The target here was a nucleotidyltransferase family protein from the bacterium *Saccharicrinis aurantiacus*, from an enzyme family that transfers nucleotides onto other molecules. The binder was a small helical protein of 88 residues. Every structure and every outcome below was computed by a structure prediction model, not measured, and real binding may differ.

Target sequence: MIKPTQNIALVILAAGKGQRMGEAKQLMRYKNKALINHQVDKALELGAKDVYLVVGAHKERIENALTEPSVHMIYNENWEKGIGASIAKAVQVISELGTYDAVLISLADQPLIPLEHYRKLLMQFQSSAKSIIATKAEESIGVPAVFGKRYFSALMDLQDNKGAKSIINSNKDTVTLVCLGKGYLDIDTPEDYRNLLQNQ

Starting design: MNPDELLDPEELEYMKDQTHLGEFMLLYYSDKIEEGEEGALERGKREINENYDEILEEPDFTGREREYIAVVREQSLEELEEIAREVQ

Modelled complex:
Amino acid sequence: MIKPTQNIALVILAAGKGQRMGEAKQLMRYKNKALINHQVDKALELGAKDVYLVVGAHKERIENALTEPSVHMIYNENWEKGIGASIAKAVQVISELGTYDAVLISLADQPLIPLEHYRKLLMQFQSSAKSIIATKAEESIGVPAVFGKRYFSALMDLQDNKGAKSIINSNKDTVTLVCLGKGYLDIDTPEDYRNLLQNQ
Amino acid sequence: MNPDELLDPEELEYMKDQTHLGEFMLLYYSDKIEEGEEGALERGKREINENYDEILEEPDFTGREREYIAVVREQSLEELEEIAREVQ
């Protein structure tokens, strides 16, 4: 029997920039389901007790589109300032609401990242002394990533458009990388979305 | 006009799957026009039209489904033009 060793909060970032794209991207459909619901379903399949969804300008539309009622909504009123503000808000709320040993930070617009990749991140965190487990995709390092609670203060200090990558790069001695193969892109352009739809 | 009112719920679900890429293009190019990207209006109109032309190659759409596509296409192009006028 595998005992739980750590309580990990799962955070999905869905507060995008862009006047219209940021409004609707999380609600775009893939395999007959909004992108946001794909990410929530993955978080629940990972065994997450608590799933936190960070939203901005369109919180009501996103809330109405959710199929899972147990998701905890976090509104970032500073959503226009960038991804760092959204991460900081989420970690502030998580620190105040419950006792967590770590946070998994993920993006709503990465529907092609396989569930097994998230499992590897969580397993590496639970099985090692390292405090950060980050994704390496080709030449980039970043989210999805697991951060131990010793980094909650640094995460809460993120500002504007500085993402979790800055913390990862500043703490390389405590980072383990989990490699992700090709083709797991953010959905940012019509070509990205077209490629996503071809995998239906 | 709300083109969703042209279809019953089952037809609408099917047709939304057909129009999602065009809807994404509308959002994407609307942002590019507002950002001042050169050529964004003309590129957006071209890609939206090519997308719906390709969709309409499917022979099995009903008259109502074809009307739905025509209205969605027209509204998308008009919205891009309106945004371009507002940026001037």
């Amino acid at each position: 029997m595998i005992k739980p060793t750590q309580n990990i909060a799962l955070v999905i970032l869905a507060a995008g920039k862009g006047q219209r794209m940021g409004e609707a991207k999380q609600l775009m459909r893939y395999k007959n389901k909004a992108l946001i619901n794909h990410q929530v379903d993955k978080a629940l399949e990972l065994g997450a007790k608590d799933v936190y969804l960070v939203v901005g300008a369109h919180k009501e539309r996103i809330e109405n589109a959710l199929t899972e009622p147990s998701v905890h909504m976090i509104y970032n009123e500073n959503w226009e300032k960038g991804i760092g503000a959204s991460i900081a808000k989420a970690v502030q709320v998580i620190s105040e609401l419950g006792t967590y040993d770590a946070v998994l930070i993920s993006l709503a617009d990465q529907p092609l990242i396989p569930l097994e990749h998230y499992r590897k991140l969580l397993m590496q965190f639970q099985s090692s002394a390292k405090s950060i487990i980050a994704t390496k995709a080709e030449e980039s390092i970043g989210v999805p990533a697991v951060f131990g609670k010793r980094y909650f203060s640094a995460l809460m200090d993120l500002q504007d458009n500085k993402g979790a990558k800055s913390i990862i790069n500043s703490n390389k001695d405590t980072v383990t990388l989990v490699c992700l193969g090709k083709g797991y892109l953010d959905i940012d352009t019509p070509e990205d979305y077209r490629n996503l739809l071809q995998n239906q | 006009m709300n083109p969703d009112e042209l279809l019953d719920p089952e037809e609408l679900e099917y047709m939304k799957d057909q129009t999602h890429l065009g809807e994404f293009m509308l959002l994407y190019y609307s942002d590019k026009i507002e950002e001042g990207e050169e050529g964004a209006l003309e590129r957006g109109k071209r890609e939206i039209n090519e997308n719906y032309d390709e969709i309409l190659e499917e022979p099995d759409f009903t008259g109502r489904e074809r009307e739905y596509i025509a209205v969605v296409r027209e509204q998308s192009l008009e919205e891009l033009e309106e945004i371009a006028r507002e940026v001037q």

The starting design laid its first helix across two patches of the target. One was a loop rich in basic residues, running from Lys17 to Met21 and on to Arg29. The other was a greasier surface made by Ile187 to Pro190 and the helix carrying Tyr193 and Arg194. In the middle of the binder's helix, Phe24 sat among the target's Met21, Met28, Pro190 and Tyr193, with Leu27 and Tyr28 beside it. Acidic residues worked around this greasy center: Glu13 paired with the target's Arg29, Glu34 paired with Arg20, and Asp31 hydrogen-bonded to the backbone of Arg20 and Met21.

Each step below changed one or more binder residues in the best design so far, called the template.

## Step 1: H20S

With H20S in place, the binder was predicted to outperform the template, so the edit was kept. Position 20 lies on the first helix, facing the target's Tyr193. His20 had only rested against that tyrosine. Ser20 still touched it and added a hydrogen bond, while the neighboring Leu21 of the binder also came into contact with Tyr193. A small polar side chain probably suited this spot because it could bond with the tyrosine without taking up much room.

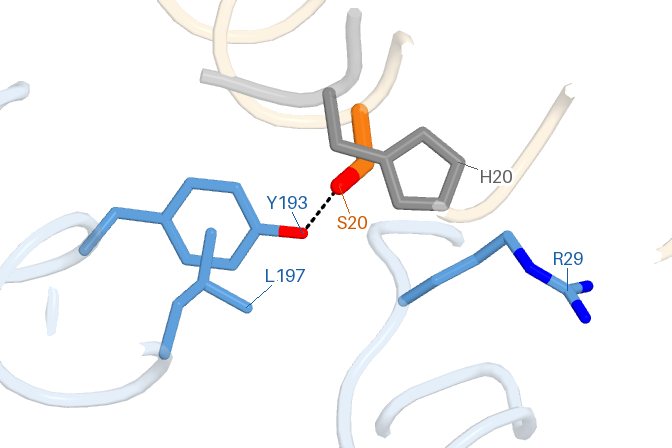
H20S on the binder, old side chain in gray and new one in orange, near Arg29, Tyr193 and Leu197 of the target in blue. These views use one predicted model apiece and draw its polar contacts as dashes; some don't hold up in repeat predictions, and the text doesn't count them.

## Step 2: Y28F and E47D

For the variant carrying Y28F and E47D, binding to the target probably persisted unchanged, and the template stayed as it was. Tyr28, on the first helix, lay against the target's Met21, Thr189 and Pro190, and Phe28 kept all three contacts. On the second helix, Glu47 had only grazed Pro190, and Asp47 had no lasting contact. The likely reason for the tie is that the aromatic ring, which both residues at position 28 share, supplied most of what mattered there.

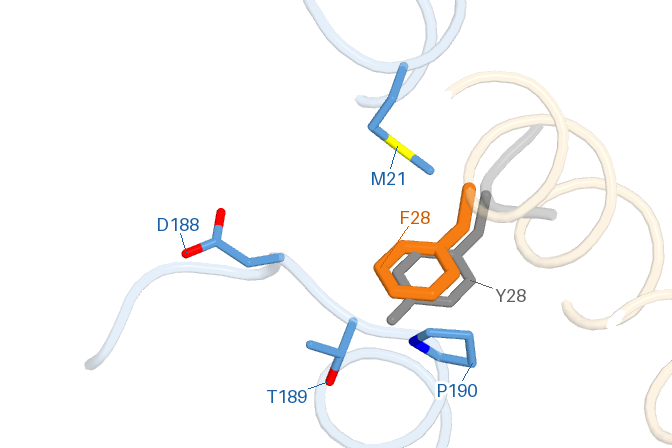
Y28F on the binder, beside Met21, Asp188, Thr189 and Pro190 of the target.

## Step 3: L27Y and D31N

The variant with L27Y and D31N was set against the template, and its predicted binding was found to be inferior. Neither edit was kept. Leu27 had packed on the target's Arg20, Met21 and Met28, whereas Tyr27 touched only Lys25. Asp31 had hydrogen-bonded to the backbone of Arg20 and Met21, whereas Asn31 bonded to Gln19 instead. Binder residues Phe24 and Tyr28 also lost their hold on Met21. New polar contacts appeared, including a salt bridge from the binder's Glu86 to Arg20, but they did not make up the difference. The bulkier, more polar tyrosine may have suited the greasy pocket poorly, though the two edits can't be separated.

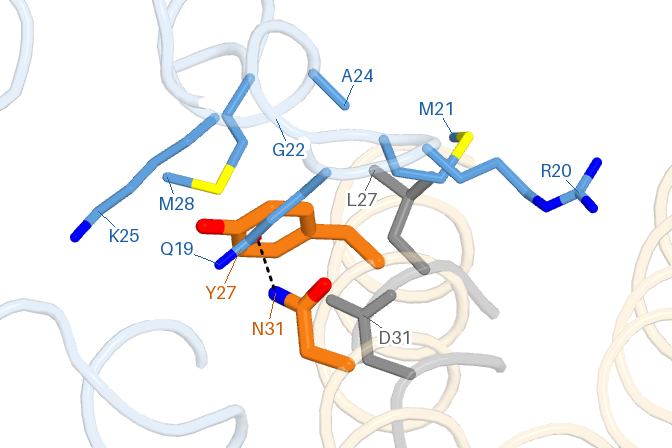
L27Y and D31N on the binder, with the target's loop from Gln19 to Met28 around them.

## Step 4: L21F and Y28D

Scored: L21F with Y28D. Verdict: a predicted loss, and the template was unchanged. At position 21, which faces the target's last helix, Phe21 reached more of the target than Leu21 had, adding Pro190 and Leu197 to Tyr193 and Arg194. At position 28, Asp28 kept Met21 and Pro190 but lost Thr189. Nearby, the binder's Met25 came away from Pro190. One plausible reason is that a charged side chain was a poor replacement for an aromatic ring against Met21 and Pro190, but the test did not isolate it from L21F.

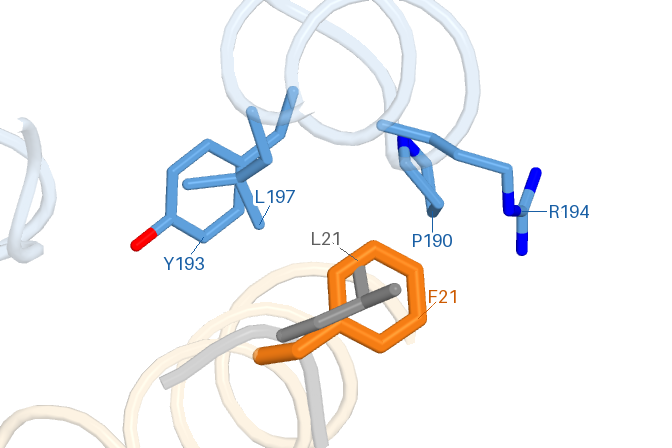
L21F on the binder, against Pro190, Tyr193, Arg194 and Leu197 of the target.

## Step 5: F24Q, L27M, D31Q and E34D

Judged against the template, F24Q, L27M, D31Q and E34D together were predicted to confer much weaker binding to the target, and all four were dropped. Phe24 had been the most connected residue in the interface, touching seven target residues from Met21 to Tyr193. Leu27, Asp31 and Glu34 had covered the basic loop beside it. With all four changed, the model no longer placed the binder with any confidence, so there were no new contacts to compare. Replacing the central phenylalanine with a polar glutamine is a plausible cause, but the blame can't be assigned from this step alone.

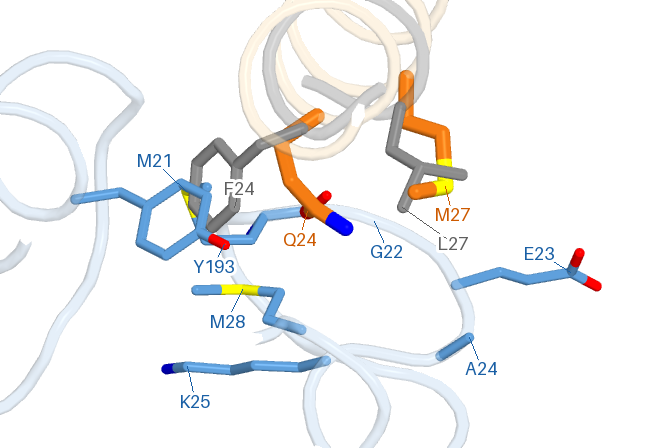
F24Q and L27M on the binder, near the target's Met21 to Met28 stretch and Tyr193.

## Step 6: S20W

With S20W in place, the binder was predicted to underperform the template, and Ser20 stayed. Trp20 packed on the target's Leu27, Arg29 and Tyr193, so it touched more residues than serine had. It gave up the hydrogen bond to Tyr193, however, and the binder's own Leu27 lost its contact with the target's Met21. The size of tryptophan probably disturbed the fit nearby, which agrees with the gain seen when the larger histidine became serine.

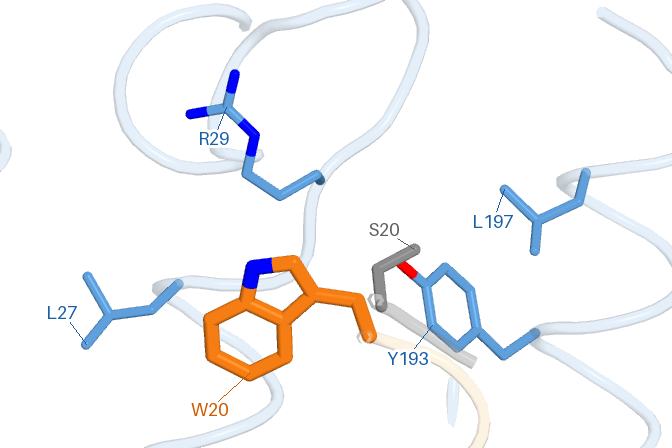
S20W on the binder, close to Leu27, Arg29, Tyr193 and Leu197 of the target.

## Step 7: D31Q

For the D31Q variant, binding to the target probably persisted unchanged, and Asp31 was retained. Asp31 had hydrogen-bonded to the backbone of the target's Arg20 and Met21. Gln31 kept only the bond to Met21 and packed on that residue, while the binder's Glu34 moved into contact with Arg20. A neutral side chain that could still hydrogen-bond to the loop seemed to be an adequate substitute here.

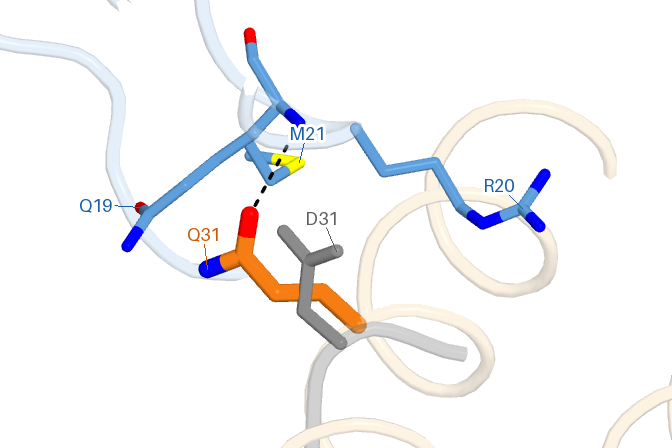
D31Q on the binder, facing Gln19, Arg20 and Met21 of the target.

## Step 8: S20M and Y28L

The variant with S20M and Y28L was set against the template, and its predicted binding was found to be far inferior. Both edits were discarded. Ser20 had bonded to the target's Tyr193, and Tyr28 had covered Met21, Thr189 and Pro190. After the change, the model gave no dependable placement for either new side chain. Losing a polar group at one position and an aromatic ring at the other could each have contributed, and the contacts can't say which mattered more.

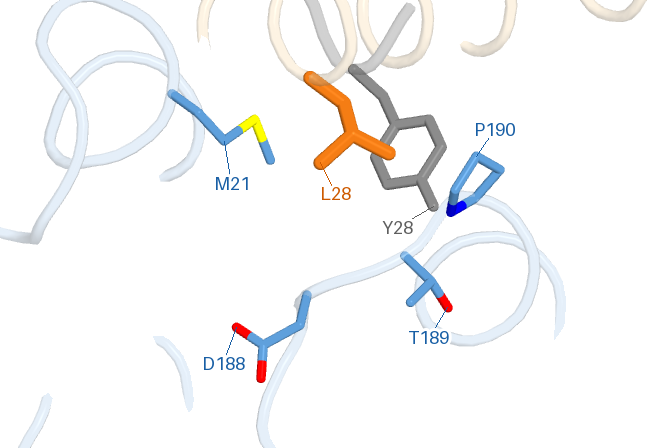
Y28L on the binder, by Met21, Asp188, Thr189 and Pro190 of the target.

## Step 9: Y28W and E34D

Scored: Y28W with E34D. Verdict: a predicted gain, and both edits entered the template. Trp28 stayed against the target's Thr189 and Pro190, though it gave up Met21. Asp34 kept the salt bridge to Arg20 that Glu34 had made. Around them, Ser20 gained a hydrogen bond to the backbone of Arg29, Phe24 reached Lys25, and Asp31 touched Gly18. The broader aromatic surface of tryptophan may have suited Pro190, but the gain belonged to the pair.

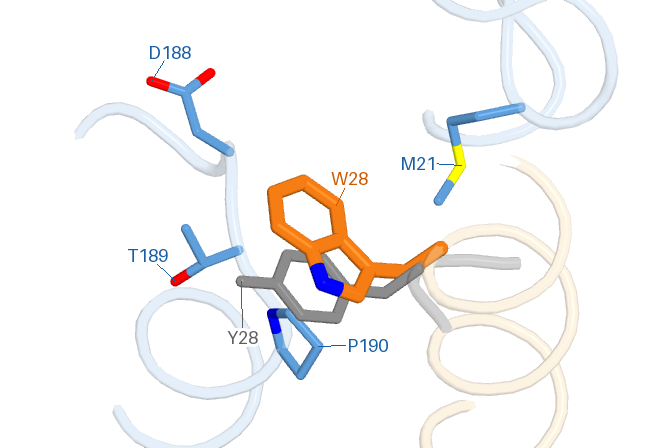
Y28W on the binder, over Met21, Asp188, Thr189 and Pro190 of the target.

## Step 10: L21M and I83V

Judged against the template, L21M and I83V together were predicted to confer no change in binding to the target, and they were not carried forward. Met21 on the binder packed on the target's Tyr193 and Arg194 just as Leu21 had. On the third helix, Val83 kept the contact with Arg20 that Ile83 had made. The binder's Met25 lost Pro190, with no visible cost. Both swaps exchanged one greasy side chain for another, which probably explains the tie.

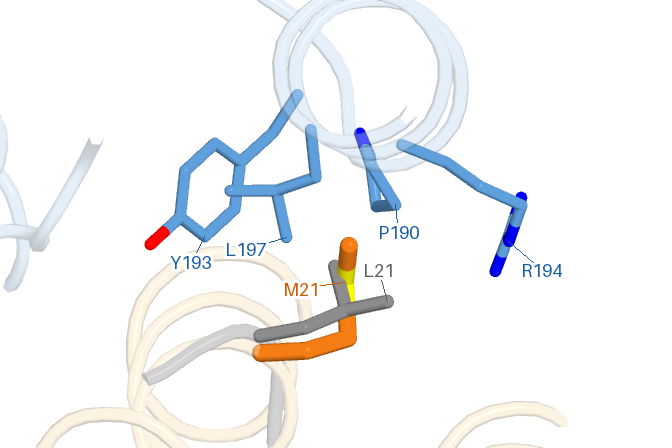
L21M on the binder, against Pro190, Tyr193, Arg194 and Leu197 of the target.

## Step 11: L27H and W28S

With L27H and W28S in place, the binder was predicted to fall far short of the template, and neither edit was kept. His27 still packed on the target's Arg20 and Met21 and even added Ala24. Ser28 kept Pro190 but lost Thr189. Asp31 also lost its hydrogen bonds to the backbone of Gln19 and Arg20. Serine is too small to replace the tryptophan's surface, a likely part of the problem, although the histidine may have contributed too.

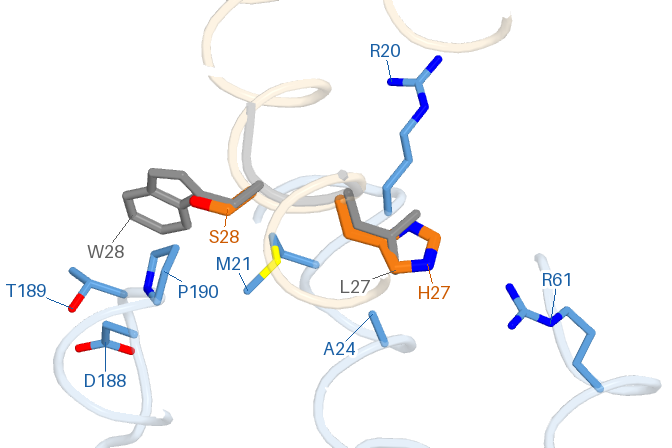
L27H and W28S on the binder, with Arg20, Met21, Ala24 and the Asp188 to Pro190 stretch of the target.

## Step 12: D17N

For the D17N variant, binding to the target probably persisted unchanged, so the template kept Asp17. This residue sits toward the start of the first helix, where it made a salt bridge to the target's Arg29 and packed on Asn32. Asn17 replaced that with hydrogen bonds to both residues, while Lys16 of the binder drew away from Arg29. The new hydrogen bonds probably offset the lost charge pairing.

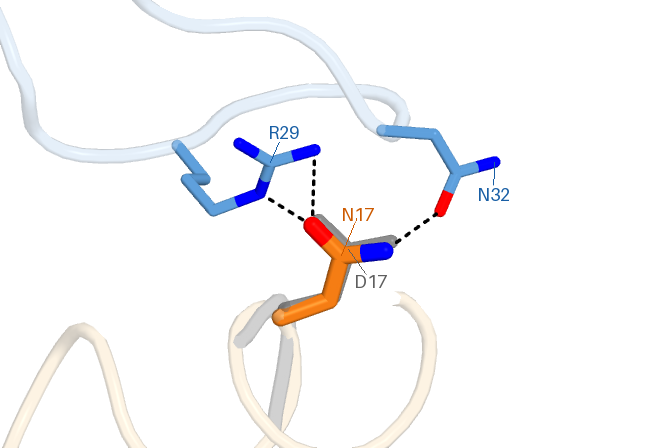
D17N on the binder, next to Arg29 and Asn32 of the target.

## Step 13: L27D and D31E

The variant with L27D and D31E was set against the template, and its predicted binding was found to be inferior. Both edits were set aside. Leu27 had packed on the target's Arg20 and Met21, but Asp27 touched only Ala24. Asp31 had hydrogen-bonded to the backbone of Gln19, Arg20 and Met21, but the longer Glu31 kept only the bond to Met21. Placing a charge where a greasy side chain had sat beside Met21 was probably unfavorable, though the change at position 31 clouds the reading.

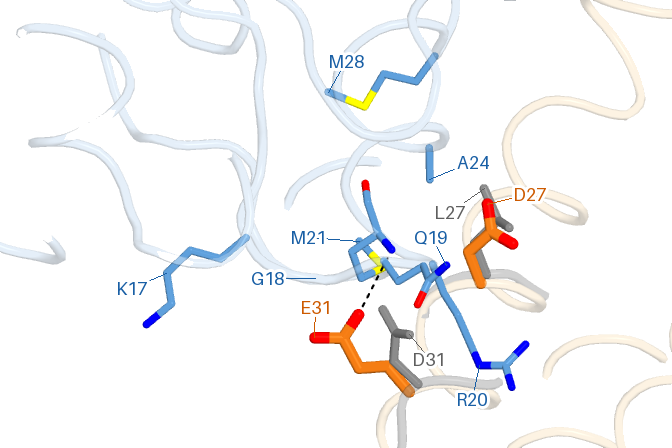
L27D and D31E on the binder, along the target's loop from Lys17 to Met28.

## Step 14: L21V and W28V

Scored: L21V with W28V. Verdict: a large predicted loss, and the template stood. Val21 held on to the target's Tyr193 but lost Arg194. Val28 kept Pro190 and gained Met21, but lost Thr189. Ser20 also lost its hydrogen bond to the backbone of Arg29. Both valines were greasy but smaller than the residues they replaced, so lost surface is a reasonable explanation, shared between the two positions.

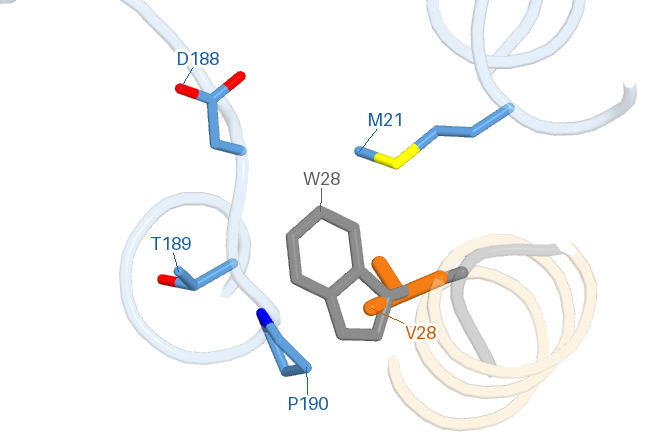
W28V on the binder, near Met21, Asp188, Thr189 and Pro190 of the target.

## Step 15: D17N, L21M, M25L and I83V

Judged against the template, D17N, L21M, M25L and I83V together were predicted to confer improved binding to the target, and all four were kept. Asn17 again hydrogen-bonded to the target's Arg29 and Asn32. Met21 now reached Pro190 and Leu197 as well as Tyr193 and Arg194. Leu25 held Pro190 as Met25 had, and Val83 stayed on Arg20. D17N alone, and L21M with I83V, had each made no difference before. That leaves M25L or the combination as the source, and the contacts don't settle which.

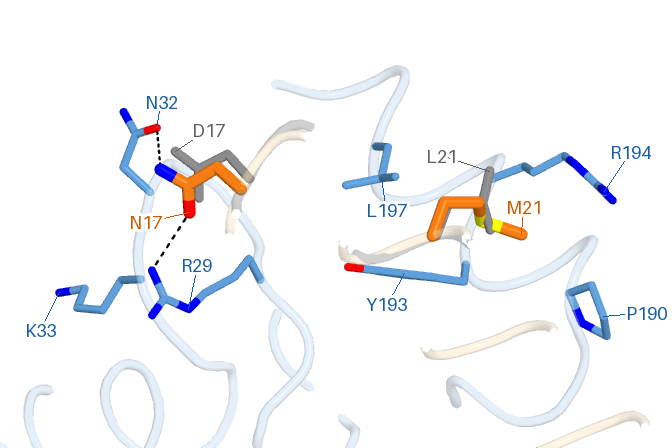
D17N and L21M on the binder, with Arg29, Asn32, Lys33, Pro190, Tyr193, Arg194 and Leu197 of the target.

## Step 16: D31H and Q88R

With D31H and Q88R in place, the binder was predicted to fall far short of the template, and both edits were rejected. Asp31 had bonded to the backbone of the target's Gln19, Arg20 and Met21. His31 merely packed on Met21. Residue 88, at the binder's tail, had no lasting contact before or after. Farther along the helix, Ser20 lost its bond to the backbone of Arg29, and Glu23 lost its salt bridge to Arg61. The missing hydrogen bonds to the loop probably hurt, although a contribution from Q88R can't be excluded.

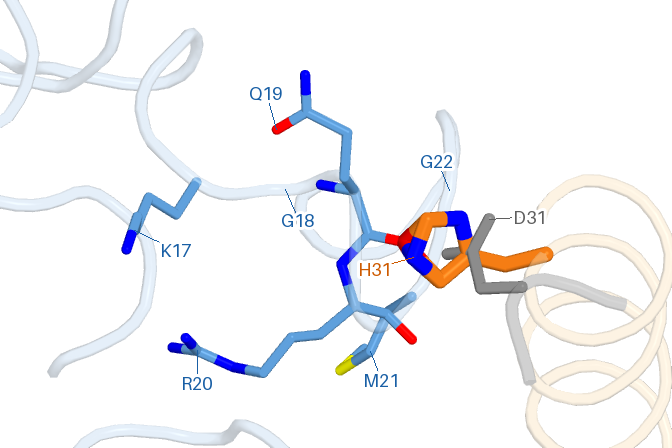
D31H on the binder, facing the target's loop from Lys17 to Gly22.

## Step 17: M21L

For the M21L variant, binding to the target probably persisted unchanged, and Met21 stayed in the template. Leu21 kept the target's Tyr193 and Arg194 but gave up Pro190 and Leu197. Those two extra contacts evidently counted for little in the prediction, perhaps because either greasy side chain could cover the core of this patch.

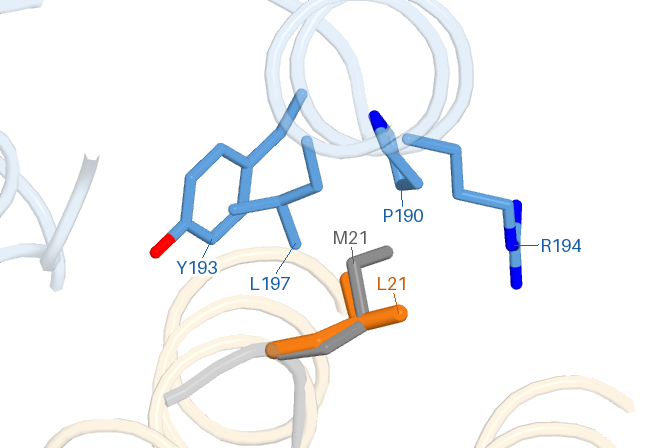
M21L on the binder, against Pro190, Tyr193, Arg194 and Leu197 of the target.

## The final design

The best design overall was the one from step 15. It combined H20S, Y28W, E34D, D17N, L21M, M25L and I83V, and was predicted to bind far better than the starting design.

Final design: MNPDELLDPEELEYMKNQTSMGEFLLLWYSDKIDEGEEGALERGKREINENYDEILEEPDFTGREREYIAVVREQSLEELEEVAREVQ

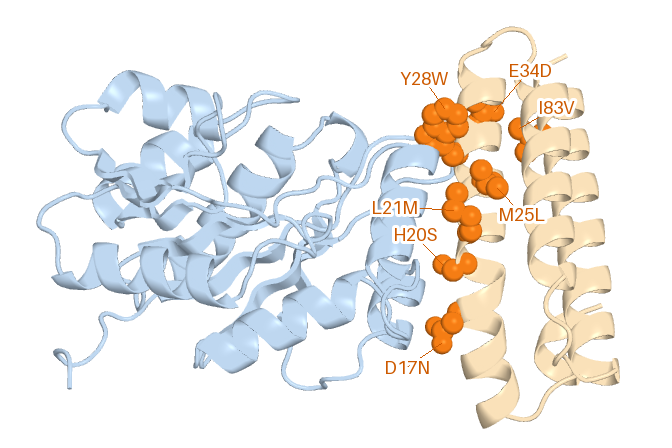
The whole final complex, target in pale blue and binder in pale orange, with the side chains that differ from the start shown as orange spheres.

## What this target wants from a binder

The predictions favored a greasy, partly aromatic strip on one helix, flanked by acidic and small polar residues. Phe24 formed the center of the strip, among the target's Met21, Met28, Pro190 and Tyr193. Its only replacement, glutamine, came in a group of edits that failed badly, so keeping it is a sensible but unproven rule. Position 28 favored an aromatic ring against Thr189 and Pro190: phenylalanine matched tyrosine, and tryptophan came with a gain, while aspartate, leucine, serine and valine all appeared in losing combinations. Leucine was the safest choice at position 27, since tyrosine, methionine, histidine and aspartate all came with losses, though never alone. Position 21 accepted leucine or methionine equally well, while phenylalanine and valine appeared only in losing pairs.

Around that strip, the target's basic residues called for partners. An acid at position 34 paired with Arg20, and Glu13 and Glu23 paired with Arg29 and Arg61. Position 31 needed a side chain that hydrogen-bonds to the backbone of the Gln19 to Met21 loop. Aspartate did this most fully and glutamine sufficed, while histidine, which lost those bonds, came with a large loss. Position 20 favored a small polar residue beside Tyr193, and tryptophan there was worse even on its own. Position 17 worked with either aspartate or asparagine, near Arg29 and Asn32.

The predictions advised against putting bulk at position 20, charge at position 27, or small or charged side chains at position 28. They also showed that more contacts did not always mean a better design: S20W touched more of the target and still lost ground.